The binder covers a mostly helical face of the BAZ1A bromodomain, where a stretch of acidic side chains lies beside a more hydrophobic patch and neighboring loops supply a lysine and an arginine.

The target sequence is: GGVHELSAFEQLVVELVRHDDSWPFLKLVSKIQVPDYYDIIKKPIALNIIREKVNKCEYKLASEFIDDIELMFSNCFEYNPRNTSEAKAGTRLQAFFHIQAQKL

The starting binder is an antibody Fv: VH: QVQLQESGPGLVKPSQTLSLTCTVSGGSIDVGFTWHWIRQHPGKGLEWIGSIYYSGRTEYNPSLKSLVTISADTSKNQFSLKLSSVTAADTAVYYCARGPYNQDNYYMDVWGQGTTVTVSS VL: DIQMTQSPSSVSASVGDRVTITCKASQSISSHVAWYQQKPGKAPEPLIWSASYAYSGVPSRFSGSGSGTDFTLTISSLQPEDFATYYCQQANSFPLTFGQGTKLEIK

Predicted structure:
């Protein structure tokens, strides 16, 4: 995308990071603390990685950016049972993302 | 822009297996979305057949019992529908679609163009 | 299974009219309803998600409302390109189900 698309991606990522429910998504899940995570989740991703990719202009299409964010949520739902704090936070943050993404 | 395209035979004989493929372009199938098959009988409404998650897990319409299988081939960026033992009642336009993977709001934000399947002897 | 019942089954209207289509769920589904527009020979096009949010590019004359069991789609000033069939979909739980459709025709 163009320069203003990259600015919009950065703005959206900042809004996600600031959200109260961002805590499960800020950085990659620890392999030491959660040993089986990487047996189940094959494409790990987190907000710090997405933000760095935006800063390095690594997204060529808006769909690539959106796909990374949706992957982040889907990993959360795939690994975490419905009633966990992580899954509930993911549900709320994903809903917020869908509303904010309308501005793209 | 993500695009979905259905392909497969337009005519299938009764008792055979209907096999359709959805090819995804402008995006990857193993990204965290849910991929759906929906059909529409002539002059009628829409019926959800089943879904496959990016992880390979599946959900099927109970009305189709064990007749339906949905699978994915990430190397070809495709997901597929197999419906066994078809009858004339399976004549429909078949659509593939995708939506975000979430826990309580399963909507479909991108649809294929649809492919007509007729089951006839 | 959650049944979605649309009404009316068809509406005859003129350009400029306000049109309201309703969808009733057989049990509470919170706000988990999507709306689609389908023109003859074409795939459904997404209009509304989560009862009231329009997708990017959907004209502002389309709006959705409701929660629980009762949902509406409103077209505030009908345009020629709006003559189509409209479907609601409950998005709350599997199996996913659609309303029977509402055909909007030129008067």
């Amino acid at each position: 995308g163009g320069v203003h698309e990259l600015s919009a991606f950065e703005q959206l990522v900042v809004e996600l990071v600031r959200h109260d429910d961002s805590w499960p998504f800020l950085k990659l899940v620890s392999k030491i603390q959660v040993p089986d995570y990487y047996d189940i989740i094959k494409k790990p991703i987190a907000l710090n990685i997405i933000r760095e990719k935006v800063n390095k202009c690594e997204y060529k299409l808006a769909s690539e950016f959106i796909d990374d964010i949706e992957l982040m949520f889907s990993n959360c739902f795939e690994y975490n049972p419905r009633n966990t704090s992580e899954a509930k936070a993911g549900t709320r943050l994903q809903a917020f993302f869908h509303i904010q993404a309308q501005k793209l | 822009q993500v695009q979905l395209q259905e392909s497969g035979p337009g005519l299938v004989k009764p008792s055979q297996t209907l096999s359709l493929t959805c090819t995804v372009s402008g995006g990857s199938i193993d990204v965290g979305f849910t991929w759906h098959w929906i059909r529409q009988h002539p002059g009628k409404g829409l019926e959800w057949i089943g879904s496959i998650y990016y992880s390979g897990r599946t959900e099927y319409n109970p009305s189709l019992k064990s007749l339906v299988t949905i699978s994915a081939d990430t190397s070809k960026n495709q997901f597929s529908l197999k419906l066994s033992s078809v009858t004339a009642a399976d004549t429909a336009v078949y659509y593939c679609a995708r939506g975000p993977y979430n826990q309580d709001n399963y909507y479909m934000d991108v649809w294929g163009q649809g492919t007509t399947v007729t089951v006839s002897s | 299974d959650i049944q979605m019942t649309q009404s009316p089954s068809s509406v005859s209207a003129s350009v400029g009219d306000r049109v309201t289509i309703t969808c009733k769920a057989s049990q509470s589904i919170s706000s988990h309803v999507a709306w689609y527009q389908q023109k003859p020979g074409k795939a459904p096009e997404p209009l509304i998600w989560s009862a009231s949010y329009a997708y990017s590019g959907v004209p502002s004359r389309f709006s959705g409302s409701g929660s629980g069991t009762d949902f509406t789609l409103t077209i505030s000033s009908l345009q020629p390109e709006d003559f189509a069939t409209y479907y609601c979909q409950q998005a709350n739980s599997f199996p996913l189900t659609f309303g029977q459709g509402t055909k909007l025709e030129i008067k």

Binder residues carry the prefix H: or L: for the heavy or light chain, and target residues carry none. Numbering runs sequentially along each chain. All structures and outcomes here are computed, so each verdict comes from a model and none from an experiment. Each mutant is made from and compared with the baseline, the best design up to that point.

The first mutant changes L:Trp49 to Gln, at a framework position whose ring rests against target His98 and Ile99. It is a poorer predicted binder and is set aside. The model finds no reliable placement for it, so new contacts cannot be assigned. A flexible amide probably covers this patch less well than a flat ring.

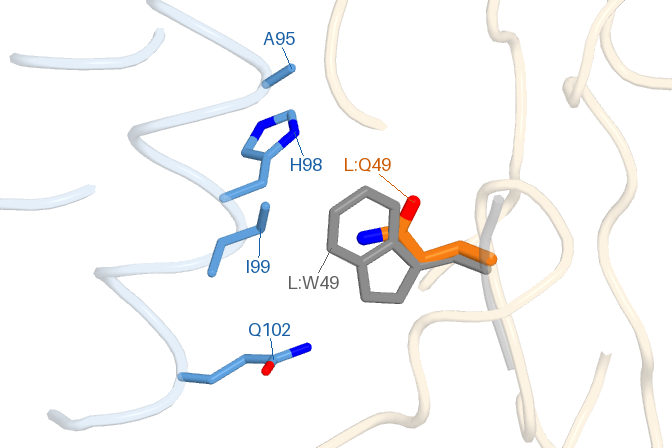
L:Trp49 to Gln is shown near target Ala95, His98, Ile99 and Gln102, with the old side chain gray, the new one orange and target residues blue. In every panel, a dashed line is a polar contact in that particular model; the text goes by what most predictions agree on, which may be fewer bonds.

In CDR-L2, L:Ala54 to Ile enlarges a residue whose backbone hydrogen-bonds to Gln102. The mutant is more likely to bind, by the model, and becomes the baseline. Isoleucine makes the same backbone bond and adds nothing visible, so the contacts do not explain the gain.

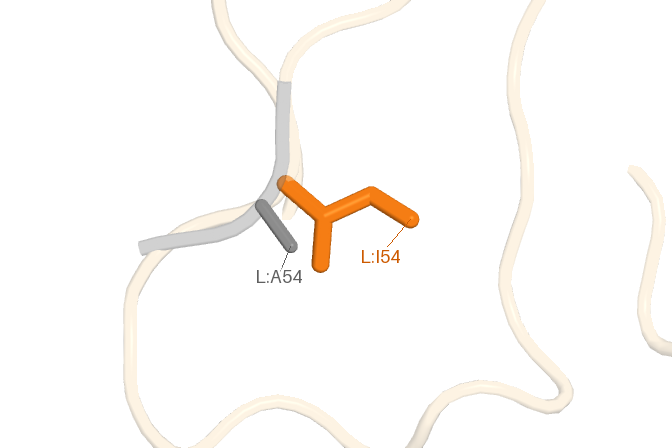
L:Ala54 to Ile is shown with no target residue near enough to draw.

H:Ser55 to Arg replaces a small CDR-H2 residue that touches Glu78 and hydrogen-bonds to it. The result is a far poorer predicted binder, and serine stays. No dependable pose emerges. Although a positive charge might seem suited to glutamate, arginine is probably too long for a site where serine already reaches its partner.

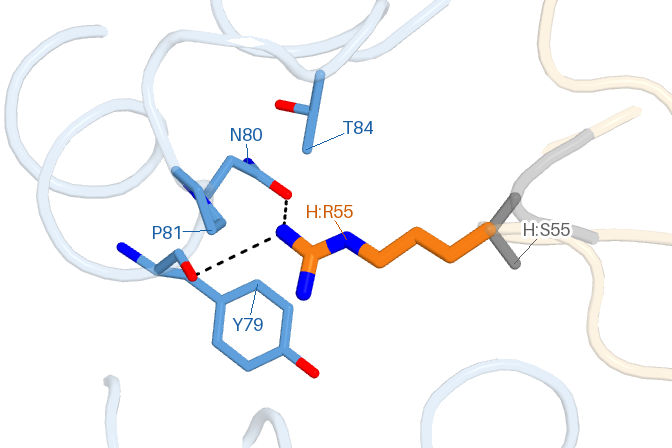
H:Ser55 to Arg is shown with target Tyr79, Asn80, Pro81 and Thr84, the old binder overlaid on the new pose.

H:Phe33 to Arg exchanges a CDR-H1 ring lying against Glu70 for a positive side chain. By the model, this mutant is much less likely to bind, and it is dropped. Its position on the target is uncertain. The likely lesson is that charge complementarity cannot replace the packing of a ring here.

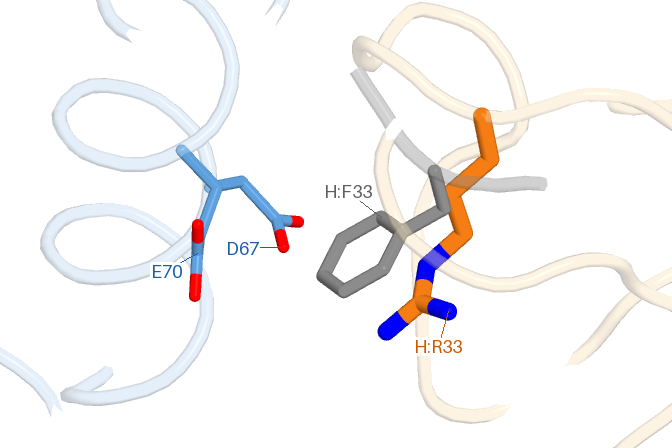
H:Phe33 to Arg appears beside target Asp67 and Glu70.

H:Phe33 to Tyr adds a hydroxyl to the same ring against Glu70. This is a better predicted binder and is carried forward. Tyrosine keeps the Glu70 contact and also touches and hydrogen-bonds to Asp67. It plausibly succeeds by preserving aromatic packing while offering a donor to a nearby carboxylate.

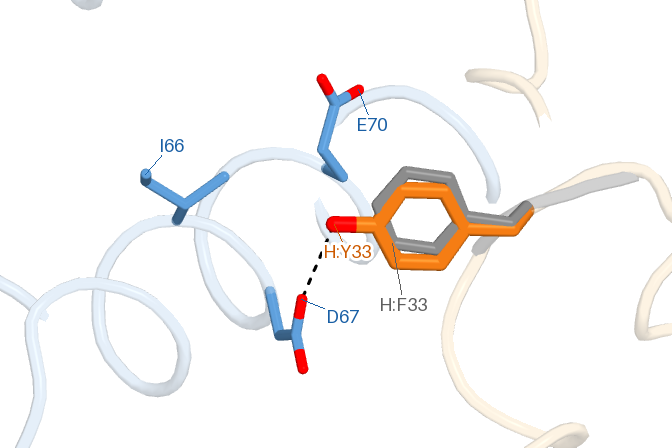
H:Phe33 to Tyr appears with target Ile66, Asp67 and Glu70.

In CDR-H3, H:Asn102 to Gln lengthens a residue that only grazes Phe77, Gln94 and His98. The mutant is probably a poorer predicted binder and is not kept. Glutamine presses against His98, and new hydrogen bonds join the H:Asp30 backbone to Lys43 and H:Tyr106 to Arg82. However, H:Tyr54 and H:Tyr101 lose their packing against Glu78, as does L:Trp49 against Gln102. The extra length may nudge the binder away from more useful contacts.

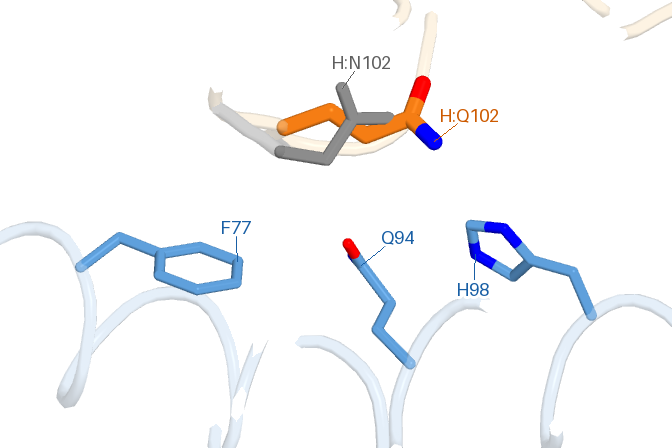
H:Asn102 to Gln is drawn among target Phe77, Gln94 and His98.

H:Asp30 to Glu extends the CDR-H1 side chain that forms a salt bridge with Lys43. Predicted binding is essentially unchanged, so the baseline keeps aspartate. Glutamate retains the bridge and adds some packing against the lysine, which suggests that either length serves this charge pair.

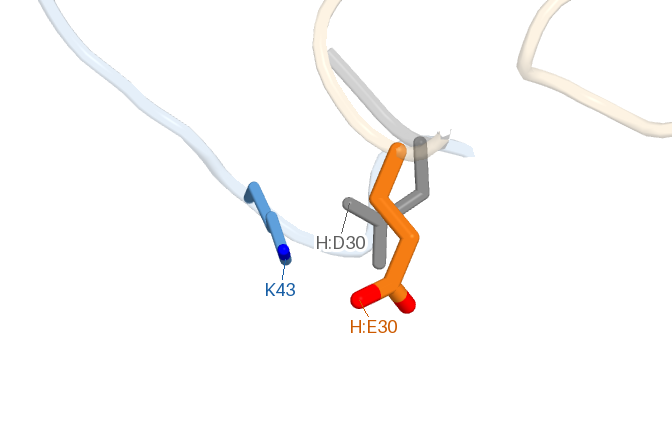
H:Asp30 to Glu is drawn next to target Lys43.

H:Asn102 to Thr puts a short, branched residue where asparagine lightly brushes Phe77, Gln94 and His98. The model rates this mutant more likely to bind, making it the new baseline. Threonine itself only skims Phe77 and Gln94, but H:Tyr107 now lies against His98. The benefit may be indirect, with a compact residue letting the loop settle in a way that the longer glutamine does not.

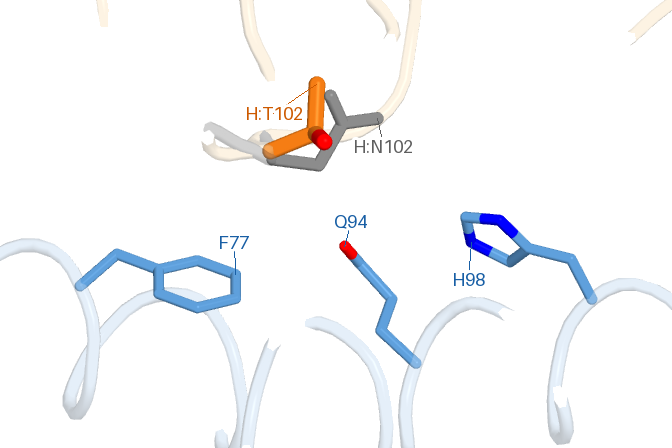
H:Asn102 to Thr is shown with target Phe77, Gln94 and His98.

H:Gly27 to Asn adds a side chain at a CDR-H1 position with no consistent target contact. This mutant is a far poorer predicted binder and is discarded. Asparagine hydrogen-bonds to Asp67, H:Val31 meets Leu71, and H:Gln103 bonds to the backbones of Phe77 and Asn80. Meanwhile, Glu78 loses its packing with H:Tyr54 and H:Ser55 and its salt bridge with H:Arg57. The loosened hold on Glu78 probably outweighs the additions.

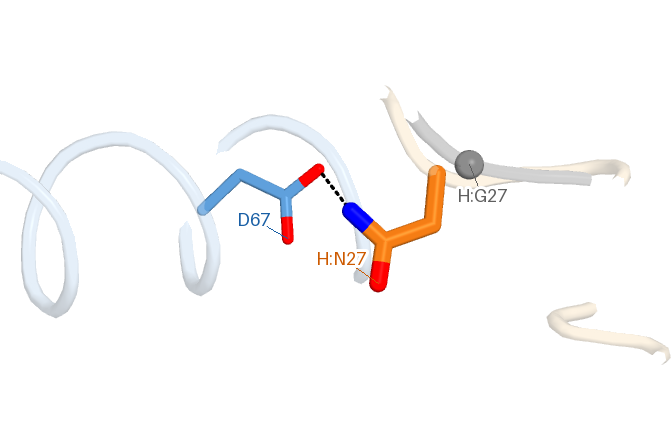
H:Gly27 to Asn appears beside target Asp67.

H:Ser55 to Tyr keeps a hydroxyl, now on a large ring, where serine contacts and hydrogen-bonds to Glu78. Binding is much less likely, by the model, and the baseline stands. The complex cannot be modelled with confidence. Together with the arginine result, this suggests that the position has little room for bulk, charged or neutral.

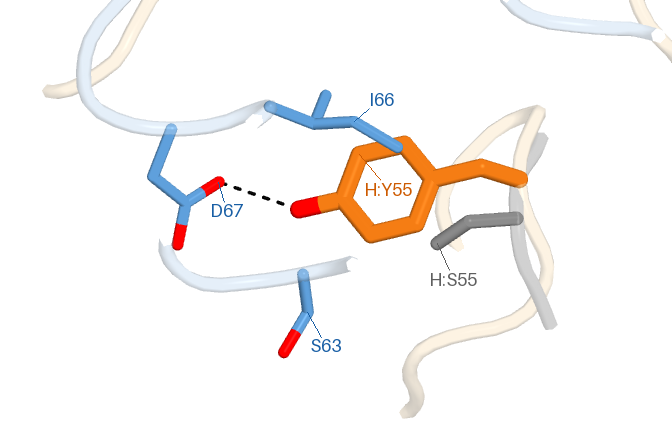
H:Ser55 to Tyr is shown with target Ser63, Ile66 and Asp67, the old binder overlaid on the new pose.

H:Gly27 to His places an imidazole ring where glycine makes no lasting contact. The mutant is a slightly better predicted binder and is adopted. Histidine both hydrogen-bonds to Asp67 and packs against it. Nearby, H:Val31 shifts from Asp67 to Lys43, and the backbone hydrogen bond to Ser74 passes from H:Gly32 to H:Tyr33. Since asparagine also bonds to Asp67, the difference probably lies in the ring's packing, or in reaching Asp67 without disturbing the contacts at Glu78.

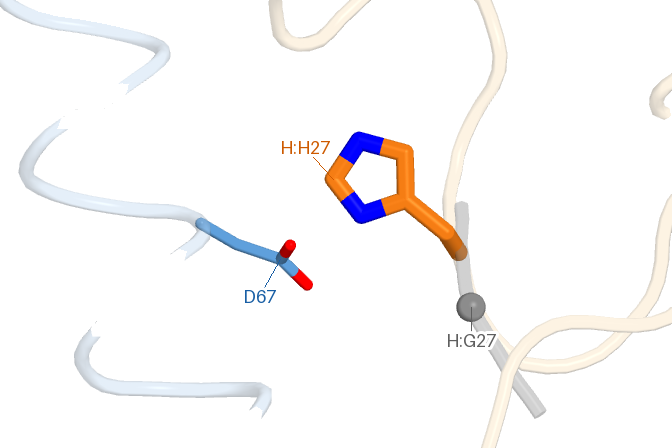
H:Gly27 to His is drawn with target Asp67.

L:Trp49 to His shrinks the ring that, in this baseline, covers His98, Ile99 and Gln102. The mutant is about as likely to bind, by the model, and tryptophan is retained. Histidine makes only glancing contact with His98. Also lost are the packing of H:Tyr33 on Asp67 and of H:Tyr54 on Leu71, and the L:Ile54 backbone bond to Gln102. The contacts do not explain this tolerance, though the contrast with glutamine suggests that even a small aromatic ring suffices.

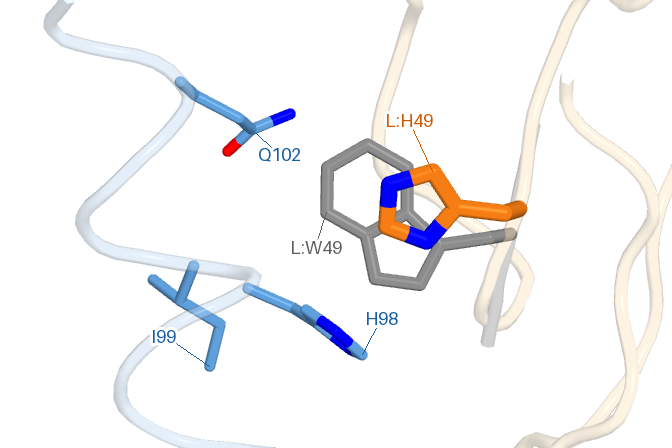
L:Trp49 to His appears with target His98, Ile99 and Gln102.

H:Asp104 to Glu lengthens a CDR-H3 residue that scarcely reaches Thr91. It is neither a better nor a poorer predicted binder to any clear degree, so aspartate remains. Glutamate rests against Thr91, H:Gln103 bonds to the Asn80 backbone and H:Tyr106 bonds to Arg82, while H:Tyr54 loses its packing against Leu71. These changes may offset one another or simply matter little.

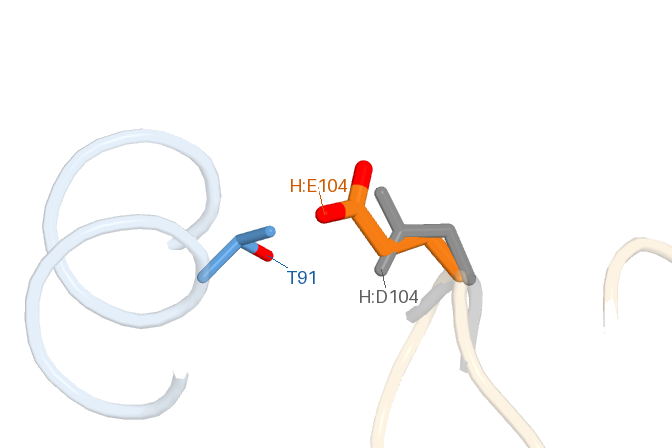
H:Asp104 to Glu is shown next to target Thr91.

H:Pro100 to Ala removes a CDR-H3 ring that sits against His98. The substitution gives a far poorer predicted binder and is rejected. The model settles on no trustworthy arrangement of the complex. Proline restricts the backbone as well as supplying a contact, so alanine may cost both loop shape and packing.

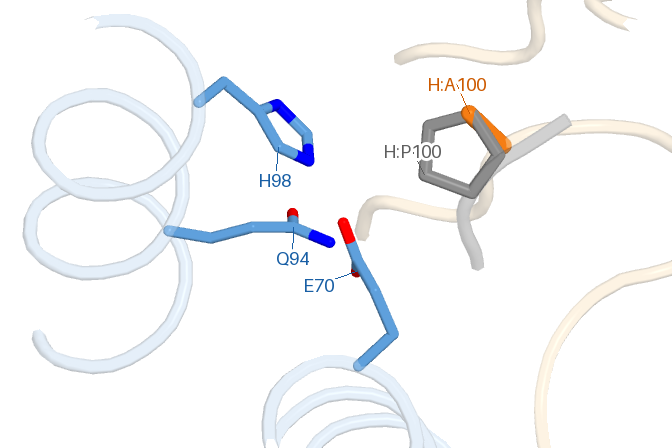
H:Pro100 to Ala is drawn with target Glu70, Gln94 and His98.

The best design of the series combines L:Ala54 to Ile, H:Phe33 to Tyr, H:Asn102 to Thr and H:Gly27 to His. It is a far better predicted binder than the starting Fv, and its interface is modelled with confidence.

Its sequence is: VH: QVQLQESGPGLVKPSQTLSLTCTVSGHSIDVGYTWHWIRQHPGKGLEWIGSIYYSGRTEYNPSLKSLVTISADTSKNQFSLKLSSVTAADTAVYYCARGPYTQDNYYMDVWGQGTTVTVSS VL: DIQMTQSPSSVSASVGDRVTITCKASQSISSHVAWYQQKPGKAPEPLIWSASYIYSGVPSRFSGSGSGTDFTLTISSLQPEDFATYYCQQANSFPLTFGQGTKLEIK

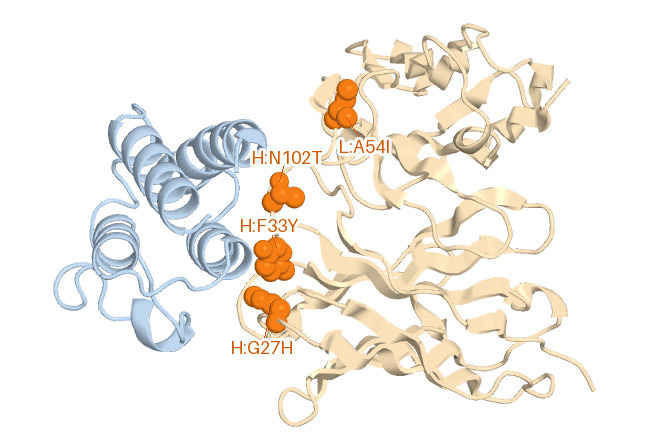
The whole final complex is shown with the target pale blue, the binder pale orange and the side chains that differ from the start as orange spheres.

Along the acidic stretch of this target, the predictions favor rings that both pack and hydrogen-bond: tyrosine at H:33 against Asp67 and Glu70 and, more modestly, histidine at H:27 against Asp67. Either acidic residue at H:30 pairs with Lys43. Glu78 appears to be an anchor, held by H:Tyr54, H:Arg57, H:Tyr101 and the small H:Ser55, while H:Gln103 engages neighboring Phe77 and Arg82.

Around His98, Ile99 and Gln102, the predictions favor proline at H:100 and an aromatic ring at L:49, with H:Tyr107 and L:Tyr53 completing the cover. They also prefer compact threonine at H:102 and isoleucine at L:54, although neither adds a direct contact. They disfavor bulk at H:55, arginine at H:33, asparagine at H:27, alanine at H:100, and glutamine at L:49 and probably H:102. In these models, a new hydrogen bond or an opposite charge seems worthwhile only when the existing packing and the hold on Glu78 survive.